A binder to the type II toxin-antitoxin system RelE/ParE family toxin from Enterobacterales faced a problem of mixed chemistry. The site, mostly helical with a short stretch of strand, scatters a few hydrophobic side chains among many acidic and basic ones. Covering the former means approaching the latter, and a charge stripped of its water is costly unless it finds a partner.

The target sequence was: MASKVLWADKALSDRETIFESNDKVSGLSYAKSEDAKIKRAVSTIKRNNKVGRNDLDERGYVYVLPKRYKILYRLTEDHIFIERVFY

The starting design, a 90-residue minibinder, was: MKNSRKDAMLALIDRALRYAGEHGLSSKATTFLKLARGSVEDDRSDPSDDDAANAVEQLFMAVAALPDPEDRRELEGIIDDLERVRDARR

Predicted complex (target, then binder):
Amino acid sequence: MASKVLWADKALSDRETIFESNDKVSGLSYAKSEDAKIKRAVSTIKRNNKVGRNDLDERGYVYVLPKRYKILYRLTEDHIFIERVFY
Amino acid sequence: MKNSRKDAMLALIDRALRYAGEHGLSSKATTFLKLARGSVEDDRSDPSDDDAANAVEQLFMAVAALPDPEDRRELEGIIDDLERVRDARR
């Protein structure tokens, strides 16, 4: 299965929005801690490509972080494509 | 002393962050720079290919958020340097 992670521009924008909001409300250290959870979740997806639920089509997955984030990703032959990061 | 690739990449991103502070760049652009720094600083050793690519892409996202062409050119110069450091490890 794919082992290279690519981020859609929209997914990077999702991360920026989450980070900026957390930074404004709770400060830089908290924002970094929350973004680290997203990065760790992507590392989990890289180690186990089918960890998420196969909800949309045969290649589309949603990985749910407890109480926080959902990561929409897609598998191709060589890549894990991170499409969105939701609250 | 001898700088690691990680240290060289962090130095370039910190240069971009200093520029952002000195020139009052938008919070959106600055946040992308902070995210780029996080992509590199969390690695325990030489940044992975994924993390290095992520940092470069996040700097491009910061550039895309800038209205002033002079600011864009400054950050693009830093991105060029970052890509050279990333690629030199090979």

All structures and binding changes here were computed, not measured, and reflect how a structure prediction model rated each variant's interface.

Initially, the binder's helix 2 laid T31, F32, K34 and L35 across a patch formed by the target's L12, E16 and F19. Salt bridges joined binder K34, E41, D42 and D50 to target D23, K32, K39 and K46, respectively. Each mutant was made from the running best and compared with it.

Mutant 1 combined T31I, L35Y and Q58G, and computed binding went down sharply. On the binder's helix 2, T31 and L35 had both rested against target E16 and F19, while Q58 on helix 3 only grazed target L12 and R15. The mutant could not be placed reliably, so crowding by the larger side chains and loosening of helix 3 by glycine are only possibilities.

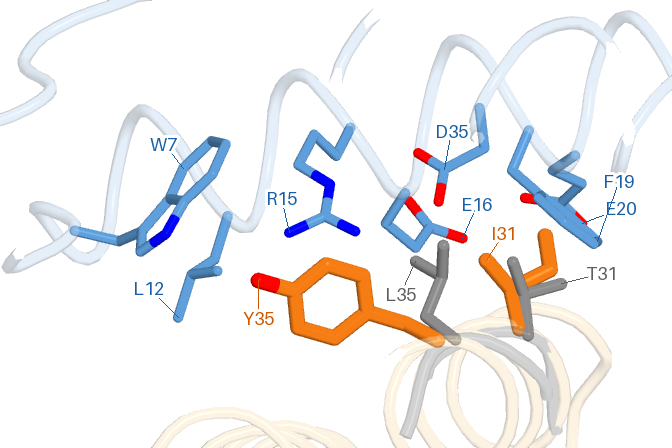
L35Y and T31I are overlaid on the earlier pose near target E16 and F19, with old side chains gray, new ones orange and target residues blue. The close-ups each come from a single predicted structure, whose polar contacts are dashed; the discussion ignores those that don't recur across predictions.

Mutant 2, with F32V and D50N, scored far below the starting design. Binder F32 had covered target L12 and E16, and D50 on helix 3 had paired with target K46. No dependable pose emerged, but valine's shorter reach and asparagine's lack of charge could each have removed an anchor.

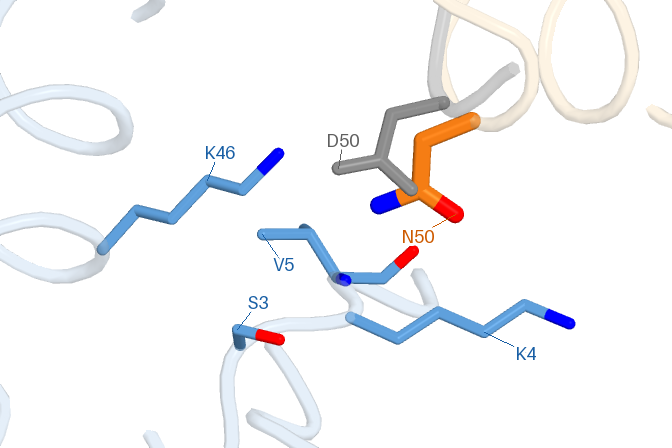
D50N is laid onto the earlier pose beside target V5 and K46.

K34V and L35E, in mutant 3, were predicted to destabilize the complex greatly. Both original residues had touched target F19. Valine could not keep the lysine's salt bridge to target D23, and glutamate would have sat near the acidic target residues E16 and D35. Poor charge matching is plausible, although the new arrangement was uncertain.

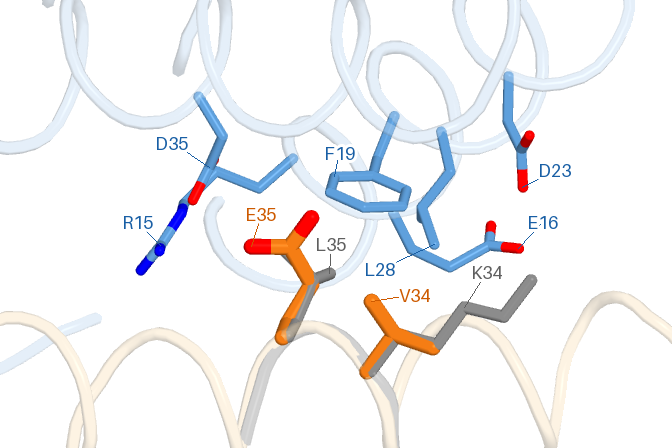
L35E and K34V are superimposed on the earlier pose among target E16, F19, D23 and D35.

Mutant 4 carried S27R, M61A and E83K, and it scored far below the running best. Binder S27 had hydrogen-bonded to target E20, binder M61 had lain against target D9 and L12, and E83 on helix 4 had no lasting target contact. Without a trustworthy pose, the loss could not be traced to any one substitution.

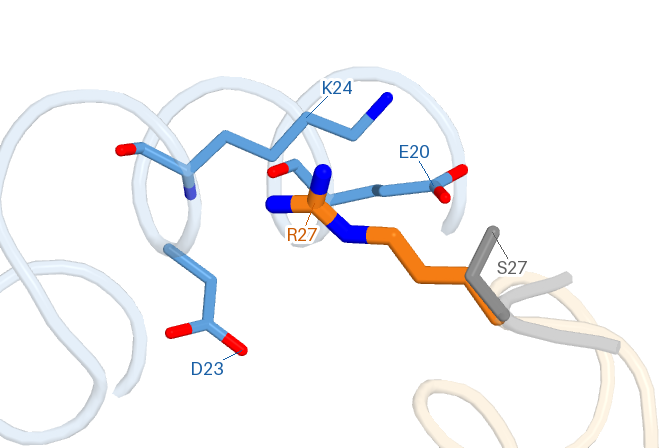
S27R is placed on the earlier pose near target E20, D23 and K24.

With K28N, L35M, D42S and N54D in mutant 5, computed binding fell steeply. Binder K28 and L35 had both met target E16, the loop residue D42 had paired with target K39, and binder N54 had brushed target W7, L12 and R15. Giving up the salt bridge may have contributed, but the docking was too uncertain to tell. The starting design remained the running best.

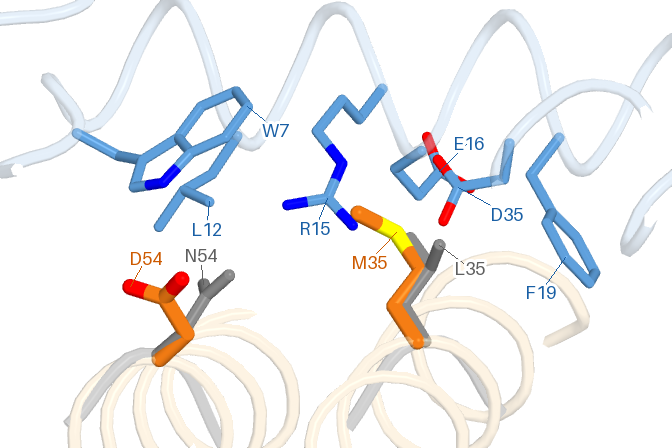
L35M and N54D are overlaid on the earlier pose with target W7, L12, R15 and F19.

Mutant 6 combined L35A, N54F and Q58D, and computed binding went up sharply. The binder shifted on the target. Its A35 kept contact with target F19 and made a backbone hydrogen bond to target K39. On helix 3, two marginal positions became engaged: F54 lay against target K39, R40 and S43, and D58 formed salt bridges with target R15 and K39, despite sitting near target D35. Binder S39 also gained a hydrogen bond to K39, while binder S27 lost its bond to target E20.

Perhaps the smaller alanine let the helices settle around the target's K39, offering a ring to its hydrocarbon stem and an acid to its charged tip. The three effects could not be separated, and all three substitutions were carried forward.

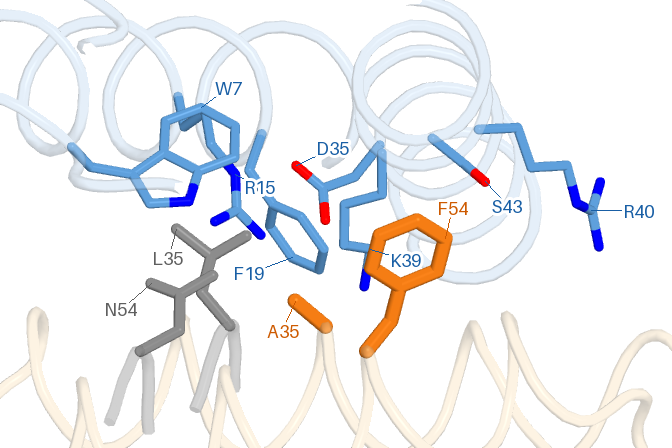
L35A and N54F are shown with target F19, K39, R40 and S43.

S27Q and M61A, in mutant 7, were predicted to stabilize the complex. Binder Q27 leaned on target E20, which serine had scarcely reached, whereas A61 gave up most of methionine's contact with target W7 and L12. Binder E57 gained a hydrogen bond to W7 and binder F32 regained target E16, though salt bridges to target R40 and R47 disappeared. Trimming methionine may have improved access to W7. Both substitutions were kept, so M61A, also present in mutant 4, was acceptable in this different setting.

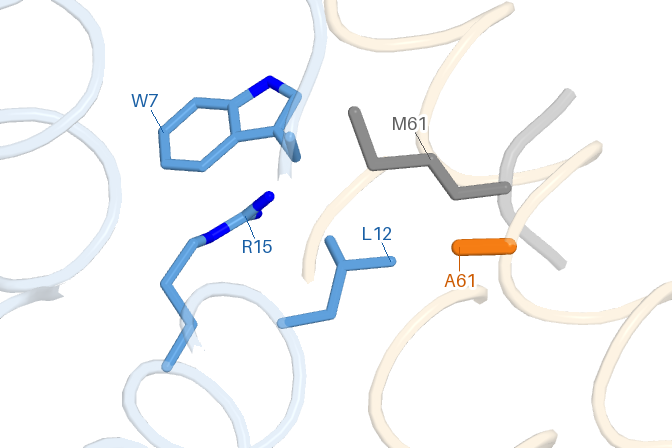
M61A is shown beside target W7, L12 and R15.

Mutant 8, with T31R and E57Y, scored far below the running best. Binder R31 traded threonine's contacts with target F19 and E20 for a salt bridge to target E16, and binder Y57 spread across target V5, K39, V42 and S43. The pose moved, and binder K34 came away from target F19 and L28. The added contacts apparently could not compensate for loosening helix 2 around F19.

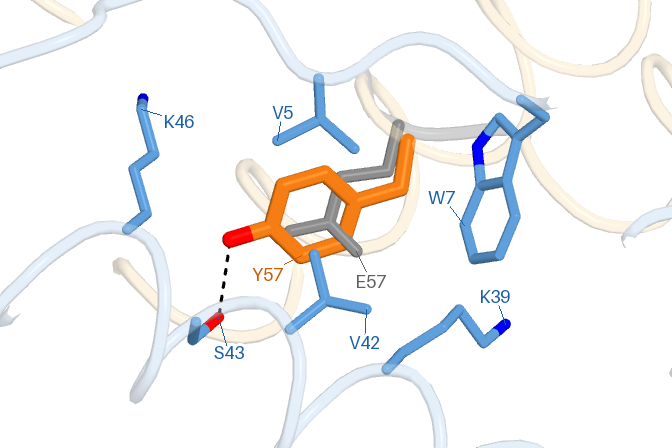
E57Y is shown near target V5, W7, V42 and S43, with the old binder laid onto the new pose.

Mutant 9 introduced F32M, S39N, E41R and D58L, and computed binding dropped heavily. Binder E41 had paired with target K32, and binder D58 with target R15 and K39. Reversing one charge and erasing the other probably suited these basic partners poorly. However, no reliable pose was found, and the binder's F32 packing and S39 hydrogen bond were also at stake.

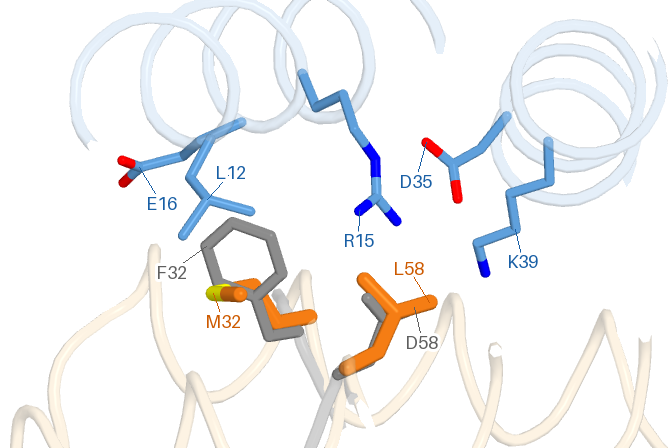
F32M and D58L are overlaid on the earlier pose near target L12, R15, E16 and K39.

K34W and D50V put mutant 10 below the running best in predicted binding. Binder W34 touched target F19 and L28 just as lysine had, gaining no new partner. Binder V50 lost aspartate's hydrogen bond to target S43 and salt bridge to target K46. Those losses offer a likely explanation, although contacts from binder Q27 and E57 also lapsed.

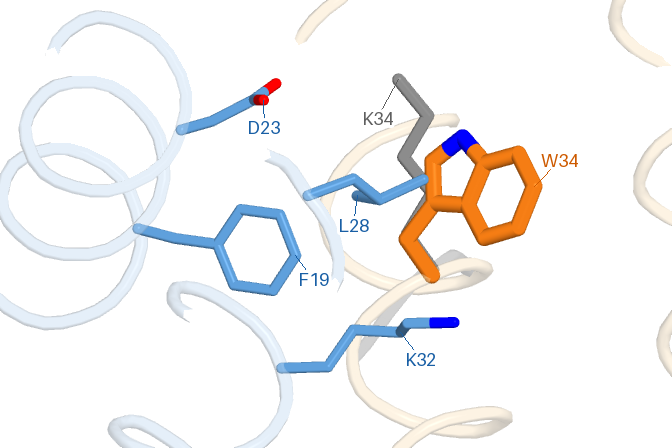
K34W is shown against target F19, D23 and L28.

In mutant 11, K34N, D50T and F54Y were predicted to destabilize the complex severely. Binder N34 still met target F19 and L28, and binder Y54 kept the ring's packing while adding hydrogen bonds to the target backbone at K39 and S43. Binder T50, like valine before it, lost the pairing with target K46. This again suggested a preference for an acid there, but the contacts did not explain the larger drop.

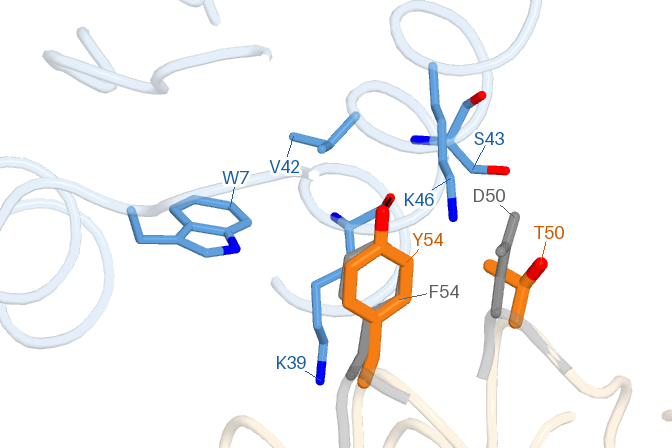
F54Y and D50T are shown with target K39, V42, S43 and K46.

Mutant 12, carrying E22R, D42N and F60Q, scored about level with the running best and was not retained. Binder positions 22 and 60 had no persistent target contact before or after. In the loop, N42 gave up a salt bridge to target R40, suggesting that this pairing was dispensable, unless the other substitutions offset its loss.

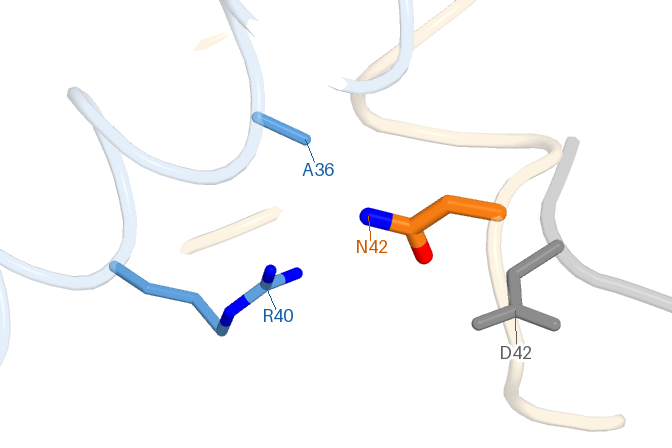
D42N is shown next to target A36 and R40.

With T31I, F32Y, A35L and F54P in mutant 13, computed binding went far down. The first three altered the binder's contacts with the patch around target L12, E16 and F19, and the fourth removed the ring covering target K39 and V42. Proline lacks the backbone NH that a helix uses for hydrogen bonding, so helix 3 may also have suffered, though no credible pose was available to check.

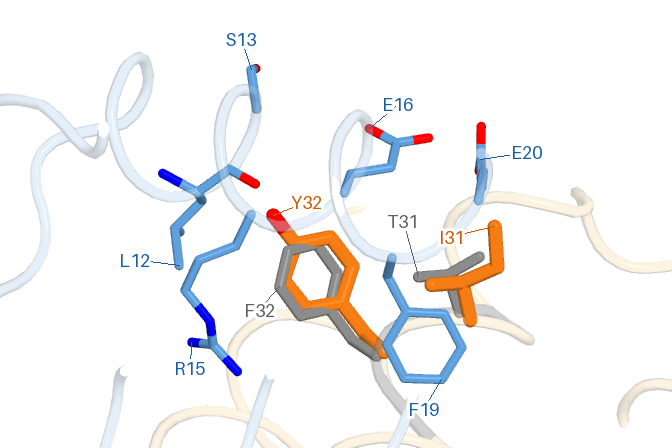
T31I and F32Y are laid onto the earlier pose near target L12, E16, F19 and E20.

Mutant 14 contained K28R, T31V, A36R and E41Q, and it scored far below the running best. Valine resembles threonine in shape but lacks a hydroxyl for bonding to target E20, and glutamine could not preserve the salt bridge to target K32. Binder R36 may also have put positive charge near target K39. The binder's placement was unresolved, so these remain inferences.

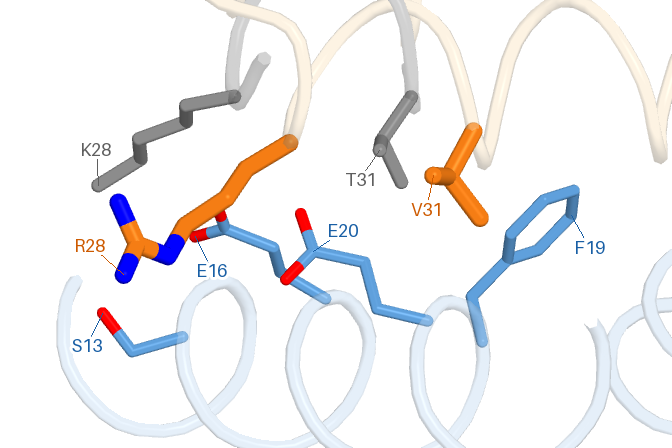
K28R and T31V are superimposed on the earlier pose beside target E16, F19 and E20.

Mutant 15 contained N3K, L17Q, A53D and F60Q, and it scored above the running best. Only D53, on helix 3, made a steady target contact, a new salt bridge with target K46. Elsewhere, binder K34 paired with target D23, and binder T31 and E57 gained packing against target E20 and W7, respectively. A second acid beside K46 is an appealing explanation, but indirect effects of the other substitutions could not be excluded. All four were carried forward.

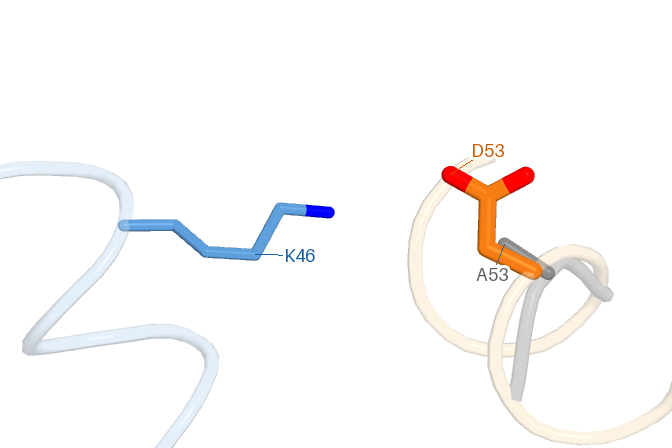
A53D is shown with target K46.

Q27R, A35Y, R37W and G38Y, in mutant 16, sent computed binding down. Binder R27 formed a salt bridge with target E20, both tyrosines reached target F19, and W37 removed a like-charge encounter with target K32. Yet binder T31 lost its hold on F19 and E20. As in mutant 8, new contacts from bulky side chains seem to have displaced more useful ones.

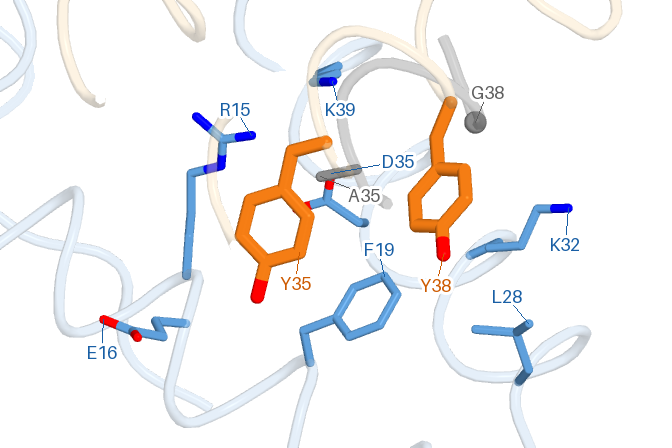
A35Y and G38Y are shown among target E16, F19, K32 and K39.

The best design overall was mutant 15, which scored far above the start and had a confidently predicted interface. It carried N3K, L17Q, S27Q, L35A, A53D, N54F, Q58D, F60Q and M61A.

Its sequence was: MKKSRKDAMLALIDRAQRYAGEHGLSQKATTFLKAARGSVEDDRSDPSDDDADFAVEDLQAAVAALPDPEDRRELEGIIDDLERVRDARR

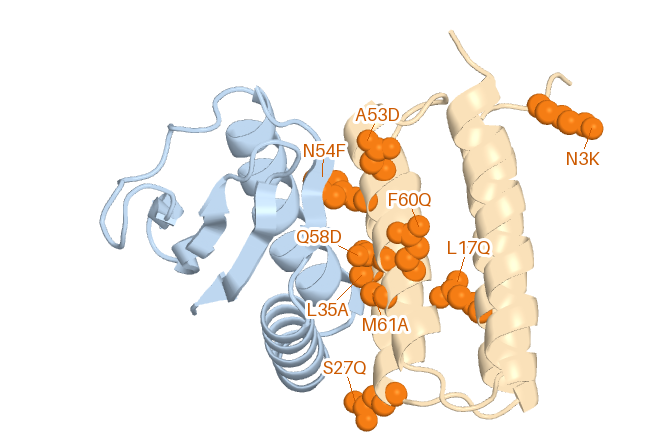
The final complex is shown with the target pale blue, the binder pale orange and side chains that differ from the start as orange spheres.

For this target, the predictions favored two binder helices with complementary jobs. Helix 2 covered the patch around target L12, E16 and F19 with a compact, hydrogen-bonding T31, an aromatic F32 and a small A35. Around them, binder Q27 met target E20, and binder K34 and E41 paired with target D23 and K32. Helix 3 placed the F54 ring against target W7, K39 and V42, with a hydrogen-bonding E57 and a small A61 nearby. It also supplied acids to the target's basic residues: D58 for R15 and K39, and D50 and D53 for K46.

The predictions disfavored mutants that removed the acids at binder positions 41, 50 or 58, replaced T31, F32 or K34, or added bulk around target F19. Because the substitutions came in groups, these preferences are best read as a pattern: predicted binding rose with close fit and matched charges, while extra contacts alone were no guide.